# Reshaping an antibody interface against RuvA

The starting design was an antibody Fv, a pair of heavy and light variable domains, set against the Holliday junction branch migration protein RuvA from Bacteroides. The target sequence may represent just one domain of the protein.

Target sequence: MIEYIRGGLAELSPATAVIDCNGLGYAVNISLNTYAAIQGKKECKLYIYEAIREDAYVLYGFADKQERELFLM

Starting design: VH: QVQLVESGGGVVQPGRSLRLSCAASGFTFSDYGMHWVRQAPGKGLEWVAVIFTAENTTYYADSVKGRFTISRDNSKNTLYLQMNSLRAEDTAVYYCAREGLRGGKPTLAMDIWGQGTMVTVSS VL: DIQMTQSPSTLSASVGDRVTITCRASQSVFFYLAWYQQKPGKAPKLLIYKASTLQSGVPLRFSGSGSGTEFTLTISSLQPDDFATYYCQQYNRSFTFGQGTKVEIK

In silico complex, binder last:
């Protein structure tokens, strides 16, 4: 399981971040709170939740662990 | 004194375009995210669009995506809303609003609002 | 998209009453919820953000609580200036207002 992703902030929108980890770009869904926390940065660290279903594999990213814990409740 | 003043509202026919302006004063305009929110007569508030500070990133409500464009000119302390392909359901008072800051971080809540400008779309 | 449902739609109350307005989200918005007050012919005014943080200059009789999908705005002792329409707004992944709650004189 991926705990976090740290790397270059290659792309950023209000809904999505792409984190570049040594040439691997991870597309991560984010909240507006996370967007506000990382906007304008060149690098960031996001805590990850992997939503794995038979028909989808989606990464959710959080600027802090507390937000991720509340997301899982 | 912090102030937002909207202008450019009016009566237009469906399918036409209109450009709204919002003049900001009393604060460092470029530090703040800016929003448009509308309210149809006798109805509730509907969020329309935001423009953020980093790279002027924009985000739109689904009801206006592809038709409306939010933009800003930091040198003129002015926010804009270009409204194309107007429809009757776009009839509303349009407010500009400033997103708050706390400790240098956007709060994402709208702490200062203008008086609004009326847009009427009718035949 | 997230739907925000307020209850009640209209509330009649007297000066001095404790008033509670509820806002329900169709999915979790965590703490990313604001409350706004609007009087007829005027722009909205921010009361509360982050579910429970009181905006500067807002009277202490206003308070907010809740997280996830259920939120409340409470006015501990209603004043004449508080007769207005109240809107909740979520700002987790998008921006969505509730339909509003009108507080009227009983």

Residues are numbered sequentially along each chain, not by an antibody convention. All structures and outcomes here were computed rather than measured, so real binding may differ.

In CDR-H2, heavy F52 and T57 lay against target P14 and Y35, with T57 also hydrogen bonding to Y35. Heavy Y59 met target P14, and heavy A54 met target Q39. Heavy L108 and light F95 flanked target L32, whose backbone formed a hydrogen bond with that of light N92. Light F30 and F31 covered a hydrophobic helical patch formed by target L70 and F71.

## Heavy K to L at position 105, light N to V at position 92 and R to S at position 93

Together, these replacements were predicted to destabilize the complex greatly, and the mutant had no reliable pose. Heavy K105 had only grazed the target, but light R93 had hydrogen bonded to the backbone of target I30 and rested against Y60. Serine is probably too short to do either, although the loss could not be assigned to one replacement.

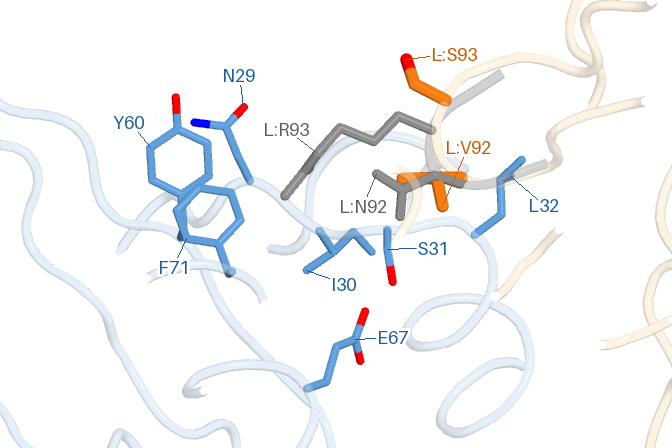
Light R to S at 93 and N to V at 92, overlaid on the earlier pose near target I30, L32 and Y60, with old side chains gray, new ones orange and target residues blue. Each close-up shows one of several predicted models, with close polar atoms joined by dashes; the description keeps to bonds found in a majority of the models.

## Light Y to F at position 91

Removing this single hydroxyl was predicted to destabilize the complex severely, leaving its placement uncertain. Light Y91 had hardly touched target L32, so its contacts did not explain the result. The hydroxyl may have supported the antibody's own loop structure.

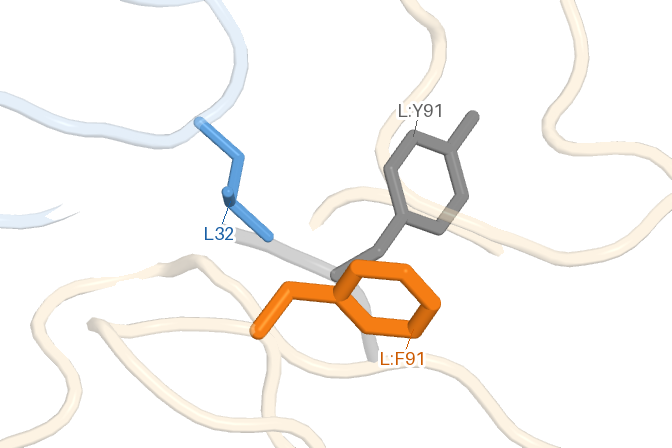
Light Y to F at 91, beside target L32.

## Light F to L at position 31, Y to H at position 91 and R to S at position 93

This mutant was predicted to destabilize the complex, and no dependable pose emerged. It gave up the ring of light F31 on target L70, the hydrogen-bonding side chain of light R93, and light Y91, which had already proved sensitive. Any of these could have contributed, and the starting design remained the best design so far.

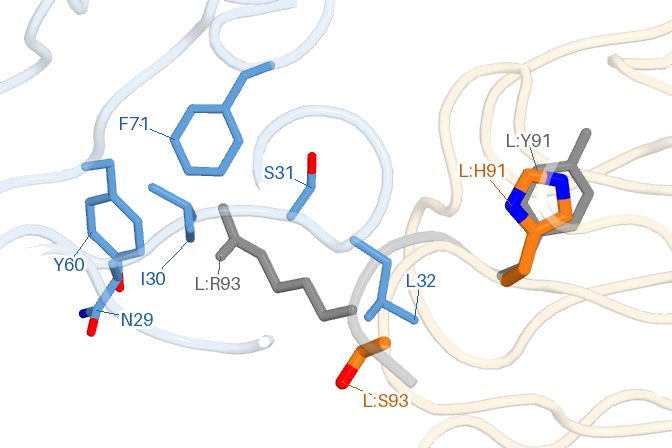
Light R to S at 93 and Y to H at 91, near target I30, L32 and Y60.

## Heavy A to V at position 54, light S to N at position 28 and N to F at position 92

The combination was predicted to stabilize the complex and became the best design so far. Light F92 in CDR-L3 kept the backbone hydrogen bond with target L32 while adding contacts with target S31 and F71. Neighboring light R93 gained a hydrogen bond to the backbone of target A15 and came to rest on N29.

Heavy V54 met target Q39 as alanine had, and light N28 made no lasting contact. An aromatic ring reaching the hydrophobic patch was a plausible source of the gain, but it was not tested alone.

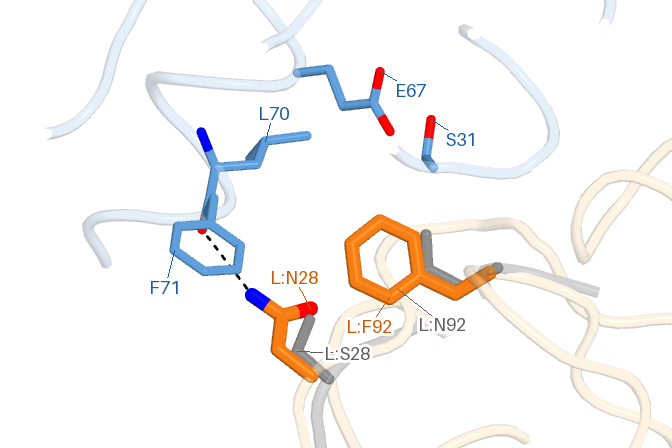
Light N to F at 92 and S to N at 28, near target S31, L70 and F71.

## Light N to Q at position 28

Lengthening this CDR-L1 side chain was predicted to leave the stability of the complex essentially unchanged. Neither amide held a steady contact with the target, so light N28 was kept.

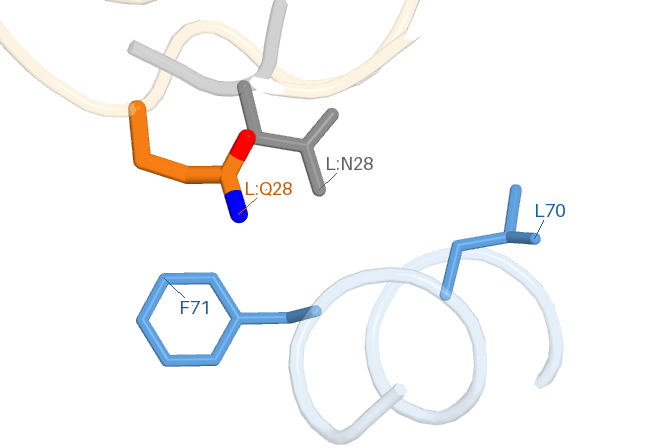
Light N to Q at 28, near target L70 and F71.

## Heavy F to L at position 52

The model predicted that this replacement would strongly destabilize the complex, and it could not place the mutant with confidence. Heavy F52 had spanned target P14 and Y35. Flat aromatic rings pack well against both proline and tyrosine, and the smaller, branched leucine probably could not cover both.

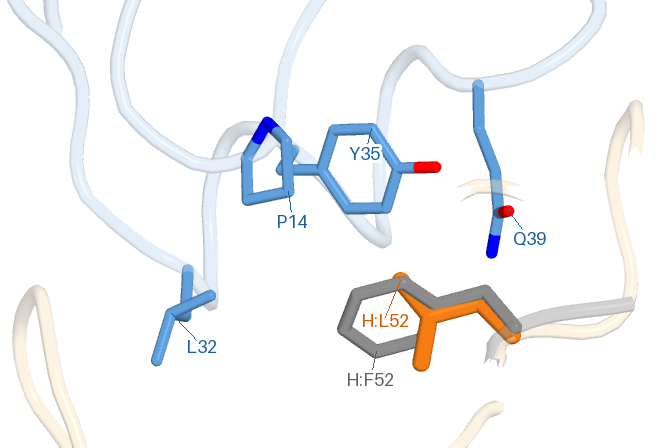
Heavy F to L at 52, overlaid on the earlier pose near target P14 and Y35.

## Heavy Y to H at position 59

Histidine here was predicted to destabilize the complex. Heavy Y59 had lain against target P14 and L32, whereas the smaller, more polar ring made no steady contact. Heavy F52 also lost its hold on target P14. A new hydrogen bond from light R93 to target N29 apparently did not compensate.

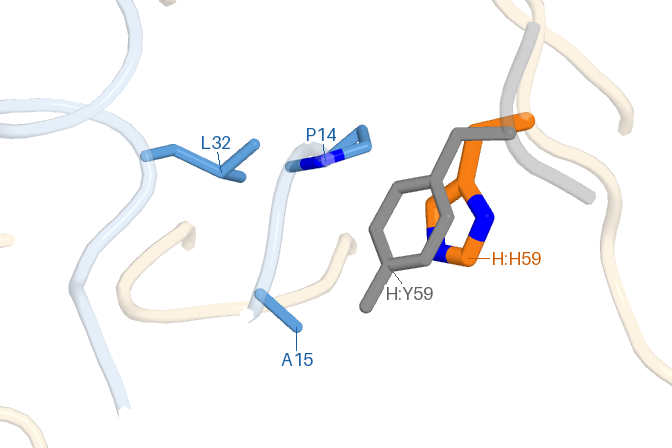
Heavy Y to H at 59, near target P14 and L32.

## Heavy T to L at position 53, Y to K at position 59 and L to G at position 108

These replacements were predicted to destabilize the complex, and the pose shifted. Heavy K59 still reached target L32 but not P14, while heavy G108 had no side chain to put against L32. Heavy L53, like the threonine, only brushed target Q39.

Heavy F52 and T57 both left target P14, and light F30 left target L70. Heavy F52 found target L32 and A36, and the backbone of heavy V54 hydrogen bonded to target Q39, but these new contacts seemed a poor exchange.

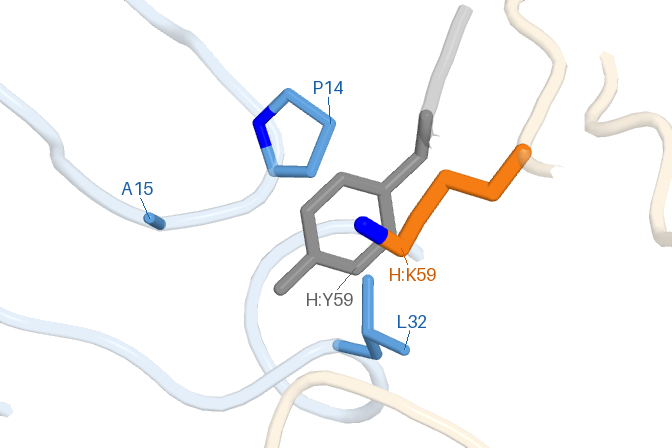
Heavy Y to K at 59, near target P14 and L32.

## Heavy F to L at position 52 and L to R at position 108, light F to L at position 30

This mutant was predicted to stabilize the complex and was carried forward as the best design so far. Light L30 kept target L70 and F71 and added E67. Heavy R108 in CDR-H3 lay against target L32, as an arginine's long aliphatic stem allows. Light N28 gained a hydrogen bond to the backbone of target F71, and light R93 gained one to target N29.

Heavy L52 reached target Y35 but not P14, and heavy T57 packed less against Y35. Since leucine at heavy 52 had been costly alone, the benefit probably came from one or both of the other replacements.

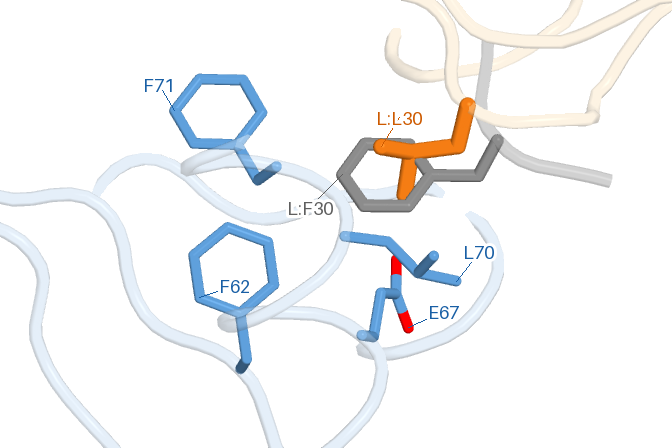
Light F to L at 30, near target E67, L70 and F71.

## Heavy L to Q at position 52, light R to K at position 93 and S to P at position 94

The prediction was that this set would sharply destabilize the complex, with no trustworthy pose. Light R93 had hydrogen bonded to target N29 and the backbones of A15 and I30. Lysine keeps the charge but lacks the broad guanidinium group that can serve several acceptors at once. Glutamine also put a polar group where heavy L52 had met target Y35, and proline may have strained CDR-L3. Their separate effects were unresolved.

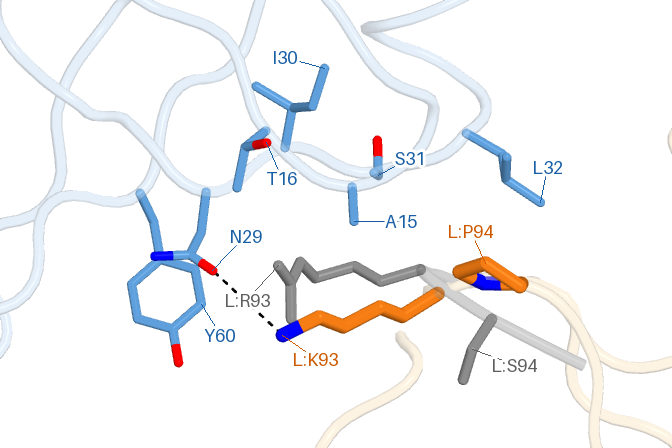
Light R to K at 93 and S to P at 94, near target A15, N29, I30 and L32.

## Heavy V to N at position 54 and T to V at position 57, light F to S at position 92

These three were predicted to destabilize the complex greatly, and the pose became uncertain. Valine lacked the hydroxyl with which heavy T57 had bonded to target Y35, and serine lacked the ring that light F92 had set against target S31 and F71. Asparagine also changed the heavy chain's contact point with target Q39, so no single cause could be identified.

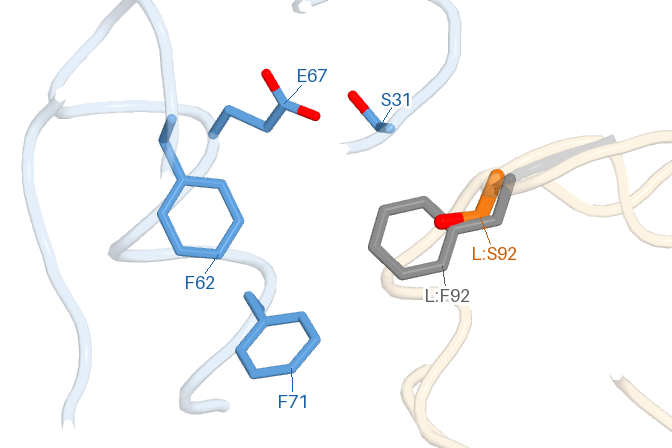
Light F to S at 92, near target S31, F62 and F71.

## Heavy L to F at position 52

Restoring phenylalanine was predicted to stabilize the complex, making this mutant the best design so far. The ring regained target P14 while keeping Y35. This single replacement suggested that the earlier triple mutant had improved despite its leucine at heavy 52: a favorable combination can hide an unfavorable member.

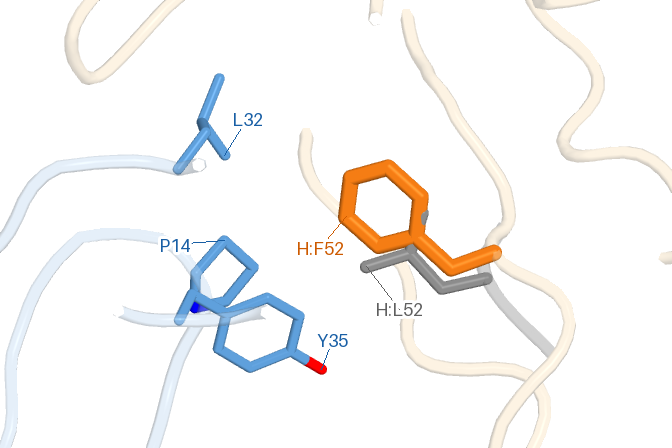
Heavy L to F at 52, near target P14 and Y35.

## Heavy F to L at position 52, T to L at position 58 and Y to F at position 59

This combination was predicted to destabilize the complex markedly. Heavy L52 again lost target P14. Heavy F59 still rested on P14, and heavy L58, like the threonine, scarcely reached it. The result fit the preference for a ring at heavy 52, though the contacts did not show what the other two replacements contributed.

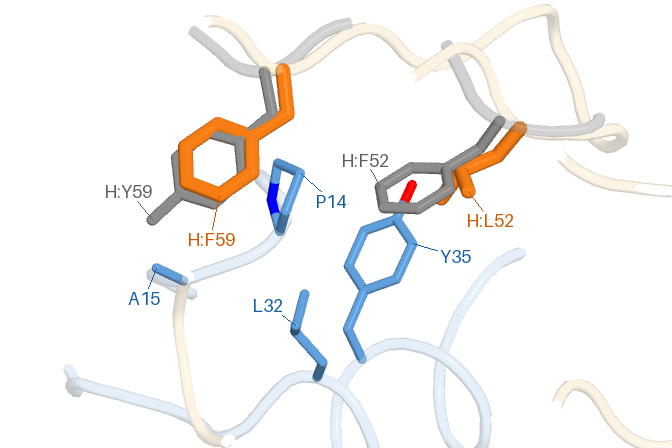
Heavy F to L at 52 and Y to F at 59, near target P14 and Y35.

## Heavy T to V at position 57 and R to P at position 108, light L to S at position 30

The mutant was predicted to destabilize the complex. Heavy V57 stayed on target P14 but could not hydrogen bond to Y35. Light S30 kept only target F71, losing E67 and L70, and light N28 lost a hydrogen bond to the backbone of target L70. Heavy 108 made only glancing contact before and after. The lost hydroxyl and the thinner hydrophobic cover were both plausible costs.

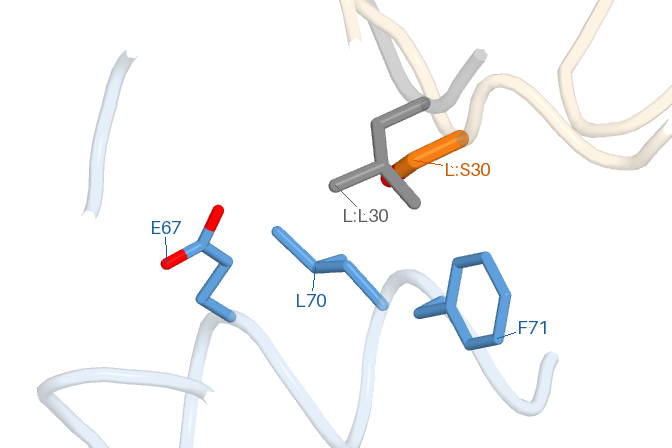
Light L to S at 30, near target E67, L70 and F71.

## Light L to F at position 30, Y to F at position 32 and F to L at position 92

Though all were conservative, these replacements were predicted to destabilize the complex severely, and no convincing pose was found. Light Y32 gave up the hydroxyl that had bonded to target E67, and light F92 gave up its ring. Phenylalanine at light 30 had been accommodated in earlier designs, which cast more suspicion on the other two without proving either responsible.

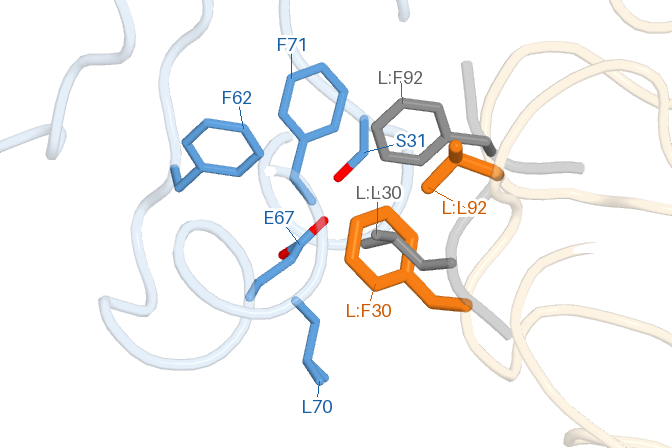
Light F to L at 92 and L to F at 30, near target S31, L70 and F71.

## Light L to I at position 30

This change of branching was predicted to stabilize the complex, and it was kept. Light I30 stayed on target L70 and F71 but no longer met E67, and light N28 lost its hydrogen bond to the backbone of target L70. The contacts alone did not explain the gain. Isoleucine may simply have fitted the patch more snugly.

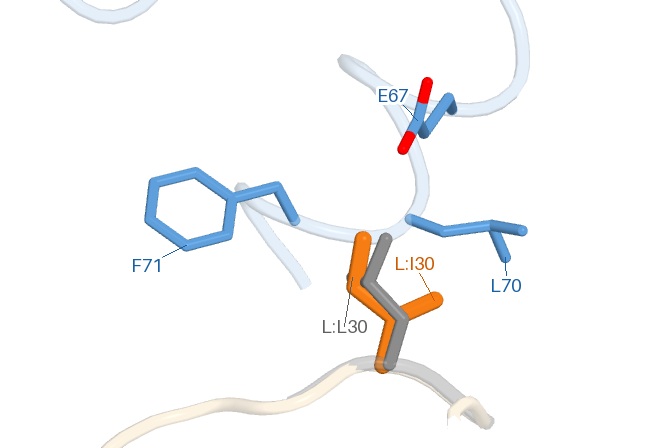
Light L to I at 30, near target E67, L70 and F71.

## The final design and what the target wants

That last mutant was the best overall. It was predicted to form a far more stable complex than the starting design, with a confidently modelled interface. It retained heavy A to V at position 54 and L to R at position 108, and light S to N at position 28, F to I at position 30 and N to F at position 92.

Final design: VH: QVQLVESGGGVVQPGRSLRLSCAASGFTFSDYGMHWVRQAPGKGLEWVAVIFTVENTTYYADSVKGRFTISRDNSKNTLYLQMNSLRAEDTAVYYCAREGLRGGKPTRAMDIWGQGTMVTVSS VL: DIQMTQSPSTLSASVGDRVTITCRASQNVIFYLAWYQQKPGKAPKLLIYKASTLQSGVPLRFSGSGSGTEFTLTISSLQPDDFATYYCQQYFRSFTFGQGTKVEIK

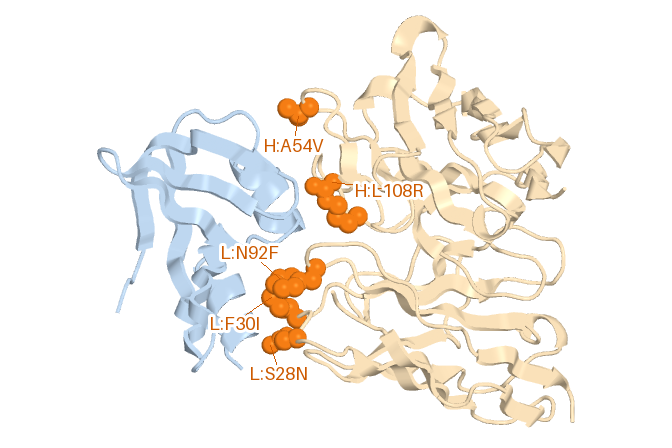
The whole final complex, with the target pale blue, the binder pale orange and side chains that differ from the start shown as orange spheres.

The predictions favored aromatic cover for target P14 and Y35, from phenylalanine at heavy 52 and tyrosine at heavy 59, with the hydroxyl of heavy T57 bonding to Y35. Around target L70 and F71 they favored hydrophobic side chains: isoleucine at light 30, and phenylalanine at light 31 and at light 92, which also reached target F62 in the final model. Target L32 was held by heavy R108, light F95 and the backbone of light F92.

The favored polar partners were arginine at light 93 for target A15, N29 and I30, and tyrosine at light 32 for target E67. Support for these, as for heavy T57 and light F31 and F92, came from contacts and combined replacements only.

The clearest things to avoid, according to the predictions, were leucine at heavy 52, histidine at heavy 59 and phenylalanine at light 91, where tyrosine mattered despite making almost no contact with the target.